The binder covers a largely hydrophobic face of its target, a carrier domain-containing protein. A helix runs through this face, presenting methionine, phenylalanine, leucine and isoleucine side chains, and the flanking loops add polar and charged residues. The binder is an antibody Fv, numbered sequentially along each chain. Every structure and binding effect described here is predicted by computer, not measured.

Target sequence: MSTQTVTDTEAEVIAWLKENRDAQVEGIKEKNLIEERILDSMQFLDFIMFLGELVGRDVSTAITVDDLRTVDAIVNFVQVQR

Starting Fv: VH: QVQLQESGPGLVKPSETLSLTCTVSGFKSFFNFWHWVRQAPGKGLEWLGVIDFNGDTYYNTPFTSRLTISVDTSKNQFSLKLSSVTAADTAVYYCARFEVYGLGHWGQGTLVTVSS VL: EIVLTQSPDFQSVTPKEKVTITCRASQSVGSYLHWYQQKPDQSPKLLIKHASTLESGIPSRFSGSGSGTDFTLTINSLEAEDAATYYCQQSTSYPFTFGQGTKLEIK

Predicted starting complex, target first:
């Protein structure tokens, strides 16, 4: 997988976070989304649906909490699942 | 294939605490929303609450003071405690997993009767 | 709390007939509306997810439609095994809520 593809995926994830949450997007790549509660319970459900769209299938049975901790972990999960 | 199994006492005395455990098997994903739903005899489904992957709980309004849902990840179990029970709490209790697109996996249900 | 009202409460139907069950939400739930089938002495079973997506293993005679506040479950050619109680359920916000149920019986 190419560096450009990883960068494109990262941009899509960050764009979703900005569009669907307006708080604390500054420095989002440096944040732990779980511990800092960037998303609430229902927003994580919407986020998993979005990640499924990026991957092209339902990922809810494959994704783990560790996959969701950081933007980098999320991007890696999406790239591995594509 | 995910499987859920409720266990616990089928008879509980009034004013005591109803305690149930749901044992989960058949998957390796840790991103889960674990729910409890009950159904009084001859009645509809009533959502009780959920524990999410962060350990955060959300309870249906009538139960906020009496309901505790907890998880033991080392045993792949989550539990329900409902305190100060009355005959109105007699029901079949189900555990279920919410998968973004609905409650896709249900336990078989266990009848709990509240009686002297 | 979002109240889901189903119609009808009860219906006696003949095999091969088309059956329509409705669910109306007290406020918009978008497409976060799901349908369950429950046969006597069994756990509920997910039929239709996210308003219109058929769950794996469910016969194609079942379909769902709607968005916002008005939803429909359709059984195009009823079979005897479809005798059950049907529930809608919303997942837009906590608390999750169910409709009161629709019981179908076969003549």
């Amino acid at each position: 997988m190419s560096t450009q593809t990883v960068t494109d995926t990262e941009a899509e994830v960050i764009a979703w976070l900005k569009e669907n949450r307006d708080a604390q997007v500054e420095g989002i790549k440096e944040k732990n989304l779980i511990e800092e509660r960037i998303l609430d319970s229902m927003q994580f459900l919407d986020f998993i649906m979005f990640l499924g769209e990026l991957v092209g299938r339902d990922v809810s049975t494959a994704i783990t909490v560790d996959d969701l901790r950081t933007v980098d972990a999320i991007v890696n999960f999406v790239q591995v699942q594509r | 294939q995910v499987q859920l199994q409720e266990s616990g006492p089928g008879l509980v005395k009034p004013s005591e605490t109803l305690s149930l455990t749901c044992t989960v098997s058949g998957f390796k994903s840790f991103f889960n929303f674990w729910h409890w739903v009950r159904q009084a005899p001859g009645k509809g489904l009533e959502w009780l609450g959920v524990i999410d992957f962060n350990g955060d709980t959300y309870y249906n309004t009538p139960f906020t003071s009496r309901l505790t849902i907890s998880v033991d990840t080392s045993k792949n179990q989550f539990s329900l405690k409902l305190s100060s029970v009355t005959a109105a709490d007699t029901a079949v209790y189900y555990c279920a997993r919410f998968e973004v697109y609905g409650l896709g996996h249900w336990g078989q249900g266990t009848l709990v009767t509240v009686s002297s | 709390e979002i109240v889901l009202t189903q119609s009808p409460d009860f219906q006696s139907v003949t095999p091969k007939e088309k059956v329509t069950i409705t669910c109306r939400a007290s406020q918009s739930v978008g497409s976060y509306l799901h349908w369950y089938q429950q046969k006597p002495d069994q756990s509920p079973k997910l039929l239709i997810k996210h308003a219109s997506t058929l769950e794996s293993g469910i016969p194609s005679r079942f379909s769902g439609s709607g968005s916002g506040t008005d939803f429909t479950l359709t059984i195009n050619s009823l079979e005897a095994e479809d005798a059950a109680t049907y529930y809608c359920q919303q997942s837009t916000s906590y608390p999750f809520t169910f409709g009161q149920g629709t019981k179908l019986e076969i003549k």

At the outset, heavy-chain F31 and F53 lie around target F44, heavy-chain F33 and F98 cover target L45, and heavy-chain D56 forms a salt bridge with target R37. The light chain reaches target S41, M42, D46 and M49. Each trial modifies the parent sequence, meaning the best design so far.

## Trial 1: heavy-chain 29 and 100

Heavy-chain S29W replaces a serine hydrogen-bonded to the backbone of target I63, and heavy-chain V100P a valine resting on target I48, M49 and S60. The pair yields a binder predicted to grip the target about as firmly as the parent sequence, which stays.

Proline keeps the valine's contacts, while tryptophan finds no lasting partner. The serine's hydrogen bond seems dispensable here, although a new one between heavy-chain D52 and target S41 may compensate.

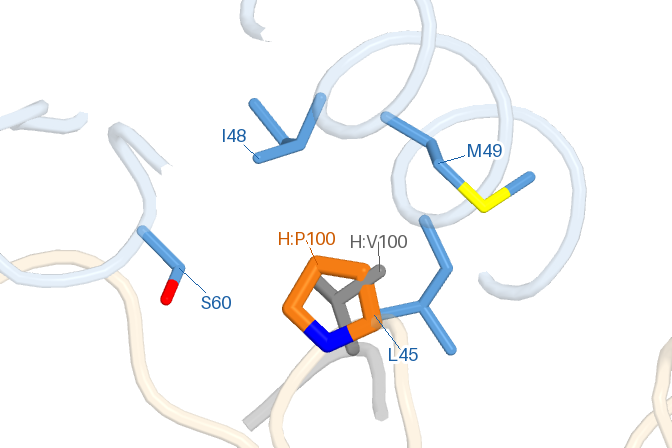
Heavy-chain V100P, with the old side chain gray, the new one orange, and target L45, I48, M49 and S60 blue. Each close-up shows one of several predicted models, with close polar atoms joined by dashes; some don't hold up in repeat predictions, and the text doesn't count them.

## Trial 2: heavy-chain 29, 58, 98 and 100

The heavy-chain swaps are S29D, Y58T, F98R and V100P. The first three old residues meet target I63, S41 and L45 respectively, and the valine meets target I48, M49 and S60. The predicted effect on binding is unfavorable.

Aspartate reaches target T64, but threonine loses S41 and proline loses M49. Arginine stays against target L45, and a charge beside leucine is a plausible cost, though no swap is isolated.

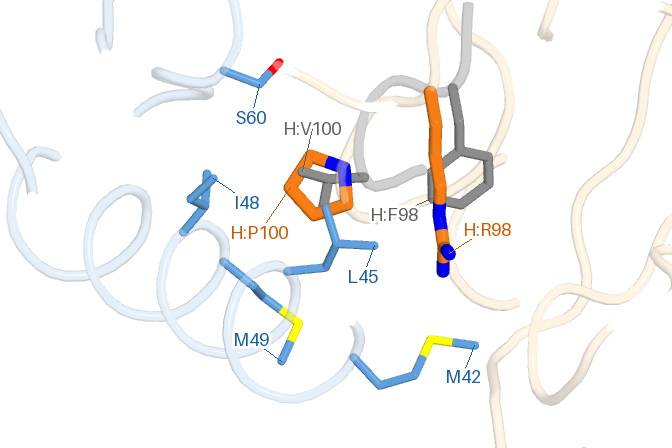
Heavy-chain V100P and F98R beside target M42, L45, I48, M49 and S60.

## Trial 3: heavy-chain 101, light-chain 94

Heavy-chain Y101G removes a ring lying against target M49 and D58. Light-chain Y94P removes another that contacts target M42 and hydrogen-bonds to S41. The variant is modelled to bind less tightly than the parent sequence.

Glycine only brushes target S60, and proline keeps just M42. Stripping aromatic cover from the target's methionines probably hurts, but either swap could be responsible.

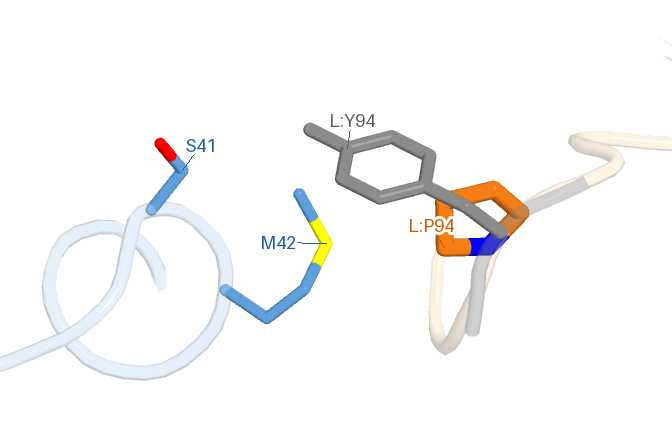
Light-chain Y94P beside target S41 and M42.

## Trial 4: light-chain 94

Light-chain Y94I alone replaces the tyrosine on target S41 and M42. Should this swap be made, recognition of the target is expected to deteriorate.

Isoleucine holds target M42 but leaves S41, which heavy-chain D52 picks up. Hydrophobicity alone is apparently insufficient here; the missing ingredient could be the flat ring or its hydroxyl.

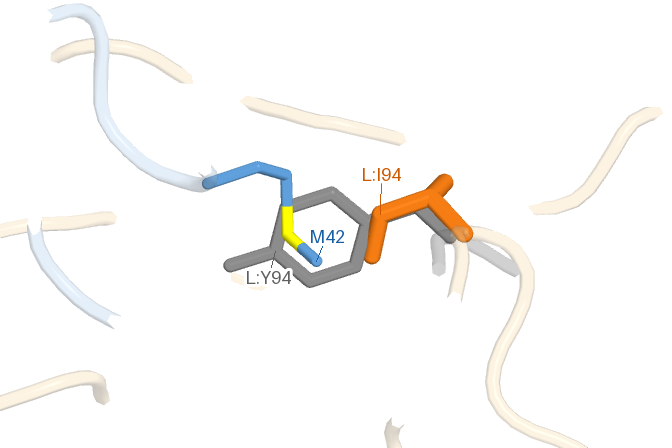
Light-chain Y94I beside target M42, with the old binder laid onto the new pose.

## Trial 5: heavy-chain 54

Heavy-chain N54F replaces a CDR-H2 asparagine that only grazes target I34 and R37. It yields a binder predicted to grip more firmly than the parent sequence, and it is carried forward.

The ring settles against target R37, S41 and F44, probably burying surface that the small amide leaves open, since both arginine and phenylalanine make good neighbours for an aromatic. Heavy-chain D52 also gains a hydrogen bond to target S41. The improvement comes even though heavy-chain S29, F53 and Y58 release target I63, I34 and S41 respectively.

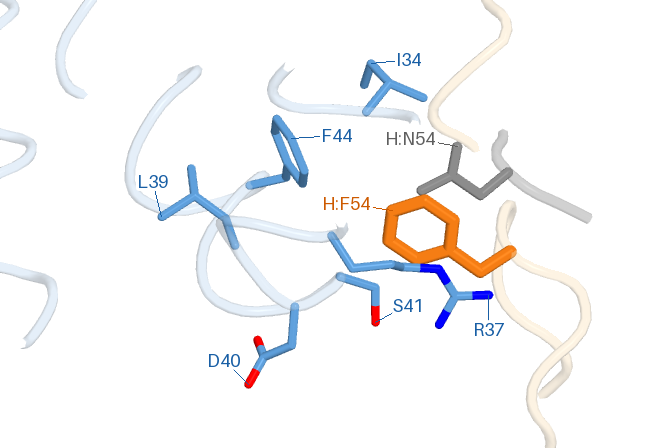
Heavy-chain N54F among target I34, R37, S41 and F44.

## Trial 6: heavy-chain 54, light-chain 32

Heavy-chain F54Y adds a hydroxyl to the ring on target R37, S41 and F44. Light-chain Y32F takes one from a tyrosine that hydrogen-bonds to target D46 and touches M49. The computed verdict is neutral, and neither swap is kept.

The new tyrosine retains the ring's contacts, adds target D40 and bonds to the L39 backbone, while the new phenylalanine keeps M49 but loses D46. The gain and loss may cancel, or both may be small.

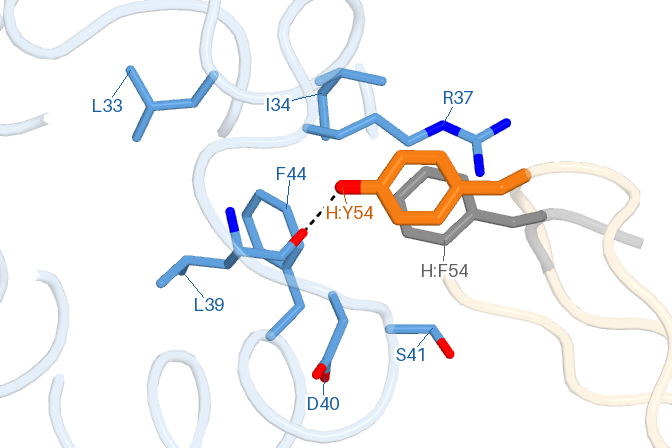
Heavy-chain F54Y among target R37, L39, D40, S41 and F44.

## Trial 7: heavy-chain 55, 98 and 99, light-chain 94

Heavy-chain G55E, F98Q and E99I come with light-chain Y94F. The glycine has no stable partner, the phenylalanine covers target L45, the glutamate skims L45 and S60, and the tyrosine by now contacts only M42. The variant is predicted to bind more tightly than the parent sequence, and all four swaps are adopted.

Heavy-chain I99 rests on target S60, while heavy-chain Q98 scarcely reaches the leucine and E55 stays free. Light-chain F94 keeps target M42, suggesting that a ring without a hydroxyl serves here. Removing the glutamate may ease repulsion from target D58, which it approaches in trials 1 and 2, but the credit cannot be divided.

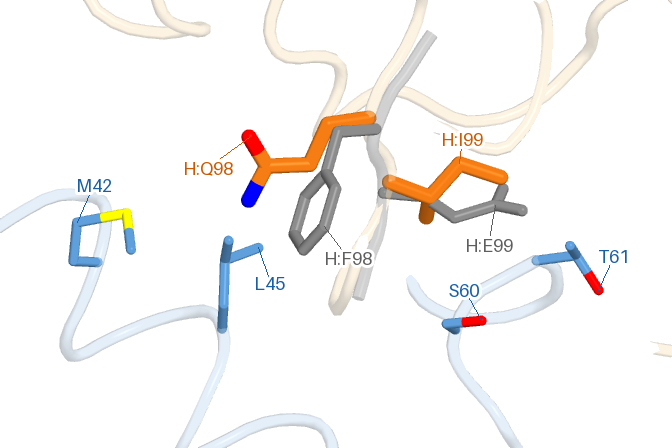
Heavy-chain E99I and F98Q beside target M42, L45, S60 and T61.

## Trial 8: heavy-chain 100, light-chain 30

Heavy-chain V100A trims a valine now lying on target L45 and M49, and light-chain G30S changes a glycine with no lasting target contact. With these swaps, recognition is expected to improve, so both enter the parent sequence.

Alanine keeps target M49, heavy-chain Y101 takes over contact with target L45, and the serine remains unengaged. A smaller residue may let the neighbouring tyrosine settle onto the helix, though the serine could contribute indirectly.

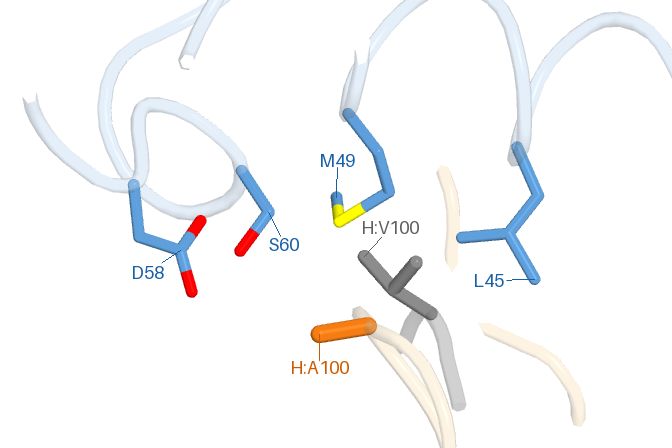
Heavy-chain V100A beside target L45, M49, D58 and S60.

## Trial 9: heavy-chain 54

Heavy-chain F54D puts an acid in place of the ring on target R37, S41 and F44. The resulting binder is predicted to grip far less firmly than the parent sequence.

Aspartate makes no lasting contact despite the nearby arginine. As a lone swap, this is good evidence that the patch favors a broad nonpolar surface.

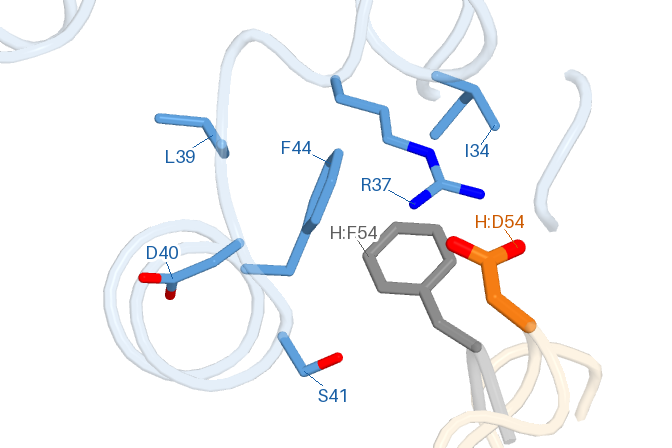
Heavy-chain F54D among target R37, D40, S41 and F44.

## Trial 10: heavy-chain 31 and 54

Heavy-chain F31V shrinks a residue nestled among target I48, I63, T64, V65 and L68, while heavy-chain F54E replaces the ring on target R37, S41 and F44. The computed call is strongly unfavorable.

Valine keeps its partners except target I63. Glutamate forms a salt bridge with target R37 but abandons S41 and F44. The ion pair apparently cannot repay the loss of the two rings.

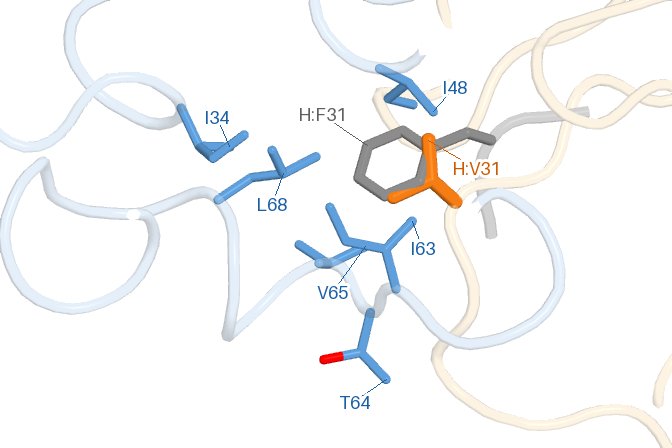
Heavy-chain F31V among target I48, I63, T64, V65 and L68.

## Trial 11: heavy-chain 29

Heavy-chain S29W returns on its own, with the serine now just brushing target S60 and T61. The modelled complex is far less tight than that of the parent sequence.

Tryptophan again finds no partner, so its own contacts do not explain the drop. Heavy-chain F30, A100 and Y101 lose target V65, M49 and L45 respectively, suggesting that its bulk shifts the loops. Its tolerance in trial 1 may reflect the different parent sequence or the accompanying proline.

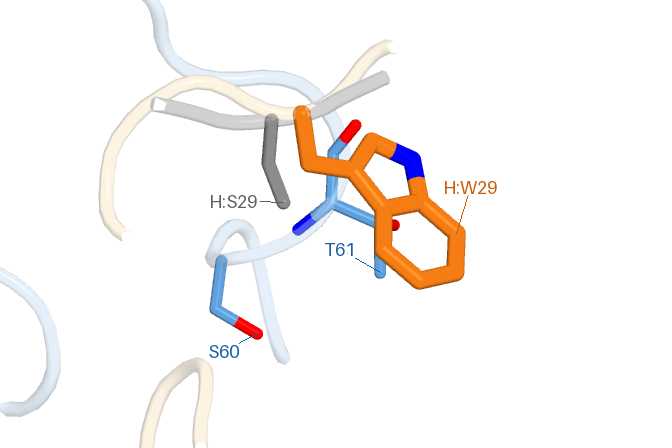
Heavy-chain S29W beside target S60 and T61.

## Trial 12: heavy-chain 53 and 100

Heavy-chain F53V removes a ring from target S41 and F44, and heavy-chain A100L enlarges the alanine on target M49. Should both be made, recognition is predicted to deteriorate sharply.

Valine merely grazes target V65, and leucine trades M49 for L45, I48 and S60. Heavy-chain F31 also slips from target I63 and T64 toward F44. Lost aromatic packing and crowding in CDR-H3 are both plausible causes.

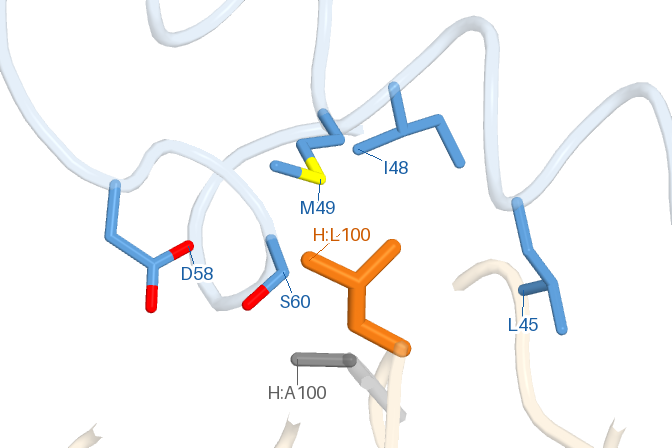
Heavy-chain A100L among target L45, I48, M49 and S60.

## Trial 13: heavy-chain 54 and 101

Heavy-chain F54G deletes the ring on target R37, S41 and F44. Heavy-chain Y101N shortens a residue that covers target L45 and M49 and hydrogen-bonds to D46. Together they yield a binder expected to grip far less firmly than the parent sequence.

The variant cannot be placed reliably on the target, so its contacts are unknown. Losing rings from separate loops probably leaves too little to anchor it.

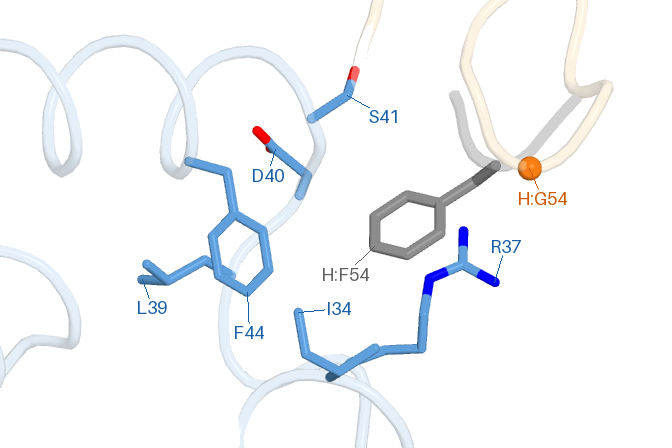
Heavy-chain F54G, laid onto the earlier design's pose, near target R37, S41 and F44.

## Trial 14: heavy-chain 54 and 101, light-chain 32 and 93

Heavy-chain F54D and Y101F alter the ring on target R37, S41 and F44 and the ring on L45, D46 and M49. Light-chain Y32K replaces a hydrogen-bond partner of target D46, and light-chain S93G an unengaged serine. The predicted effect is strongly unfavorable.

Aspartate touches only target R37, phenylalanine keeps only M49, and glycine skims M42. Light-chain K32 and K49 form salt bridges with target D46 and D58 respectively, without rescuing the design. Given trial 9, heavy-chain F54D could suffice to explain the loss.

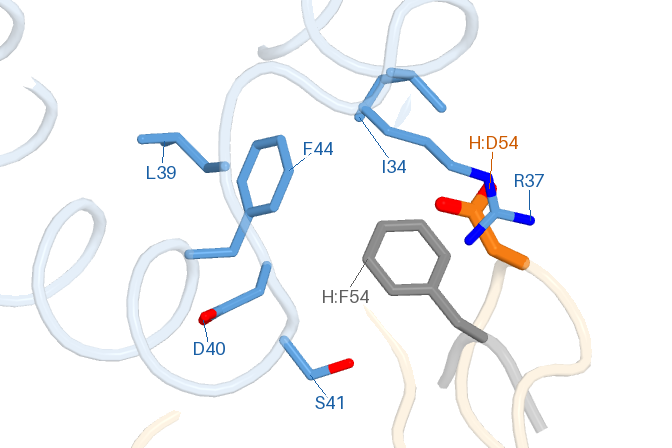
Heavy-chain F54D beside target I34, R37, S41 and F44.

## Trial 15: heavy-chain 31 and 53, light-chain 32 and 92

Heavy-chain F31Y alters the ring among target I48, I63 to V65 and L68, and heavy-chain F53I the ring on target S41 and F44. Light-chain Y32K and T92I replace residues that bond to target D46 and brush M42, respectively. The variant is computed to bind far less tightly than the parent sequence.

The new tyrosine shifts toward target F44 and L45 and makes a backbone hydrogen bond with I63, while both isoleucines make only glancing contact. Lysine again pairs with target D46. Disturbed aromatic packing is a likely cost, though the lysine may share the blame.

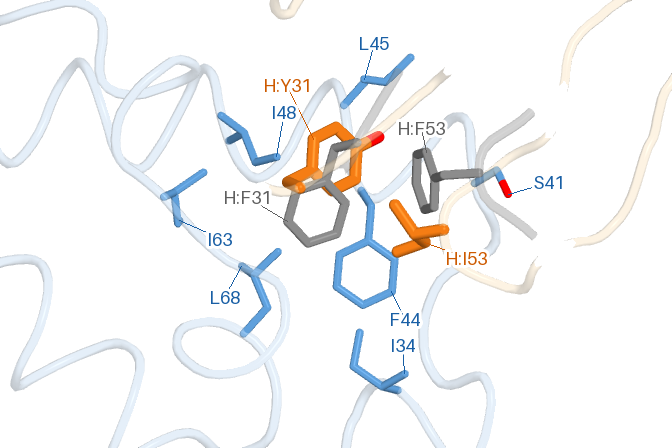
Heavy-chain F31Y and F53I among target I34, F44, L45, I48, I63 and L68.

## Trial 16: heavy-chain 52

Heavy-chain D52Y replaces the aspartate hydrogen-bonded to target S41. If this swap is made, recognition is expected to deteriorate greatly.

Tyrosine still touches target S41 but loses the bond, and heavy-chain Y101 lets go of target L45 and D46. This spot seems to need a short hydrogen-bond acceptor and may lack room for another ring.

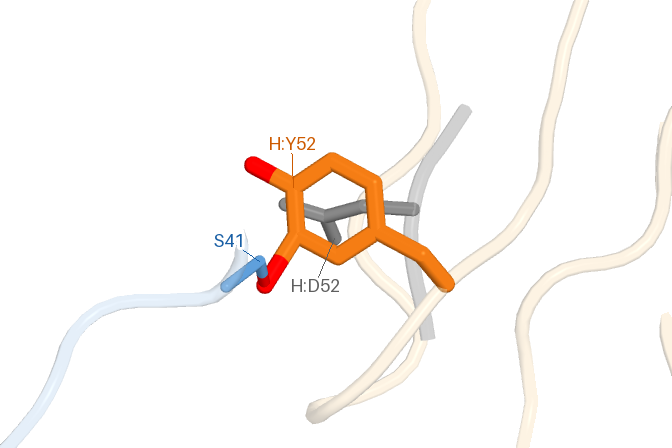
Heavy-chain D52Y beside target S41.

## Trial 17: heavy-chain 33

Heavy-chain F33I replaces a ring spanning target S41, M42 and L45. It yields a binder predicted to grip far less firmly than the parent sequence.

Isoleucine keeps target S41 and L45 but misses M42, and heavy-chain Y101 again loses target L45 and D46. The flat ring probably bridges the helix surface in a way that a shorter, branched side chain cannot.

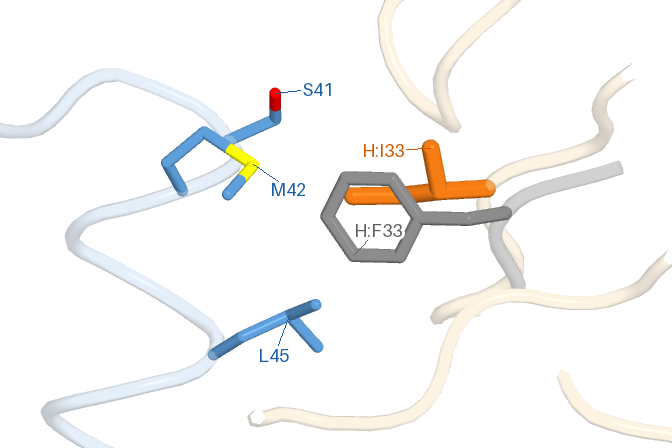
Heavy-chain F33I beside target S41, M42 and L45.

## Trial 18: heavy-chain 31, 33, 53 and 101

The heavy-chain swaps are F31M, F33Q, F53Y and Y101D. On the target, the old rings respectively cover the patch around I48 and L68; S41, M42 and L45; S41 and F44; and L45, D46 and M49. The computed verdict is strongly unfavorable.

No dependable bound arrangement emerges. Polar groups facing target L45 and the methionines are plausible culprits, but the individual effects cannot be separated.

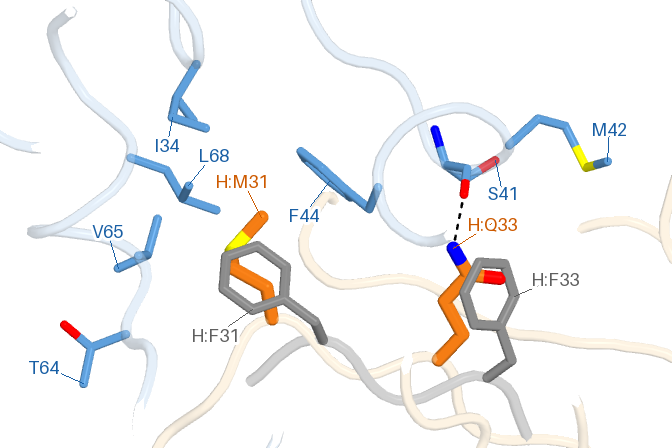
Heavy-chain F31M and F33Q near target S41, M42, F44, V65 and L68.

## The resulting design

The best design is the one from trial 8, predicted to bind far better than the start and with a confidently modelled interface. It carries heavy-chain N54F, G55E, F98Q, E99I and V100A, and light-chain G30S and Y94F.

Final Fv: VH: QVQLQESGPGLVKPSETLSLTCTVSGFKSFFNFWHWVRQAPGKGLEWLGVIDFFEDTYYNTPFTSRLTISVDTSKNQFSLKLSSVTAADTAVYYCARQIAYGLGHWGQGTLVTVSS VL: EIVLTQSPDFQSVTPKEKVTITCRASQSVSSYLHWYQQKPDQSPKLLIKHASTLESGIPSRFSGSGSGTDFTLTINSLEAEDAATYYCQQSTSFPFTFGQGTKLEIK

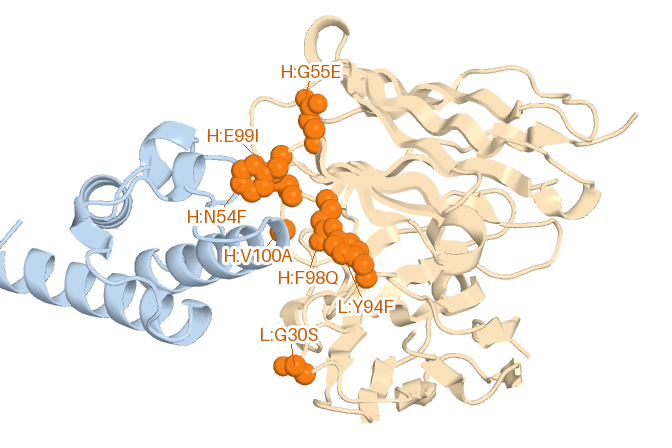
The whole final complex, with the target pale blue, the binder pale orange and side chains that differ from the start as orange spheres.

The predictions favor aromatic cover over the target's helix and the adjoining loops. The clearest cases are heavy-chain F54 on target R37, S41 and F44, where tyrosine also appears acceptable, and heavy-chain F33 across target S41, M42 and L45. Light-chain 94 likewise seems to prefer a ring against target M42. Heavy-chain F31, F53 and Y101 extend this cover, though the evidence for them comes from combined swaps.

Among the rings, the favored design keeps heavy-chain D52 bonded to target S41, heavy-chain D56 paired with target R37, and tyrosines from both chains bonded to target D46. It also has an uncharged residue at heavy-chain 99 and a small one at 100, neither tested alone. The predictions argue against acids at heavy-chain 54, bulky rings at heavy-chain 29 or 52 in this design, branched aliphatics in place of the anchoring aromatics, and giving up ring packing for a new salt bridge.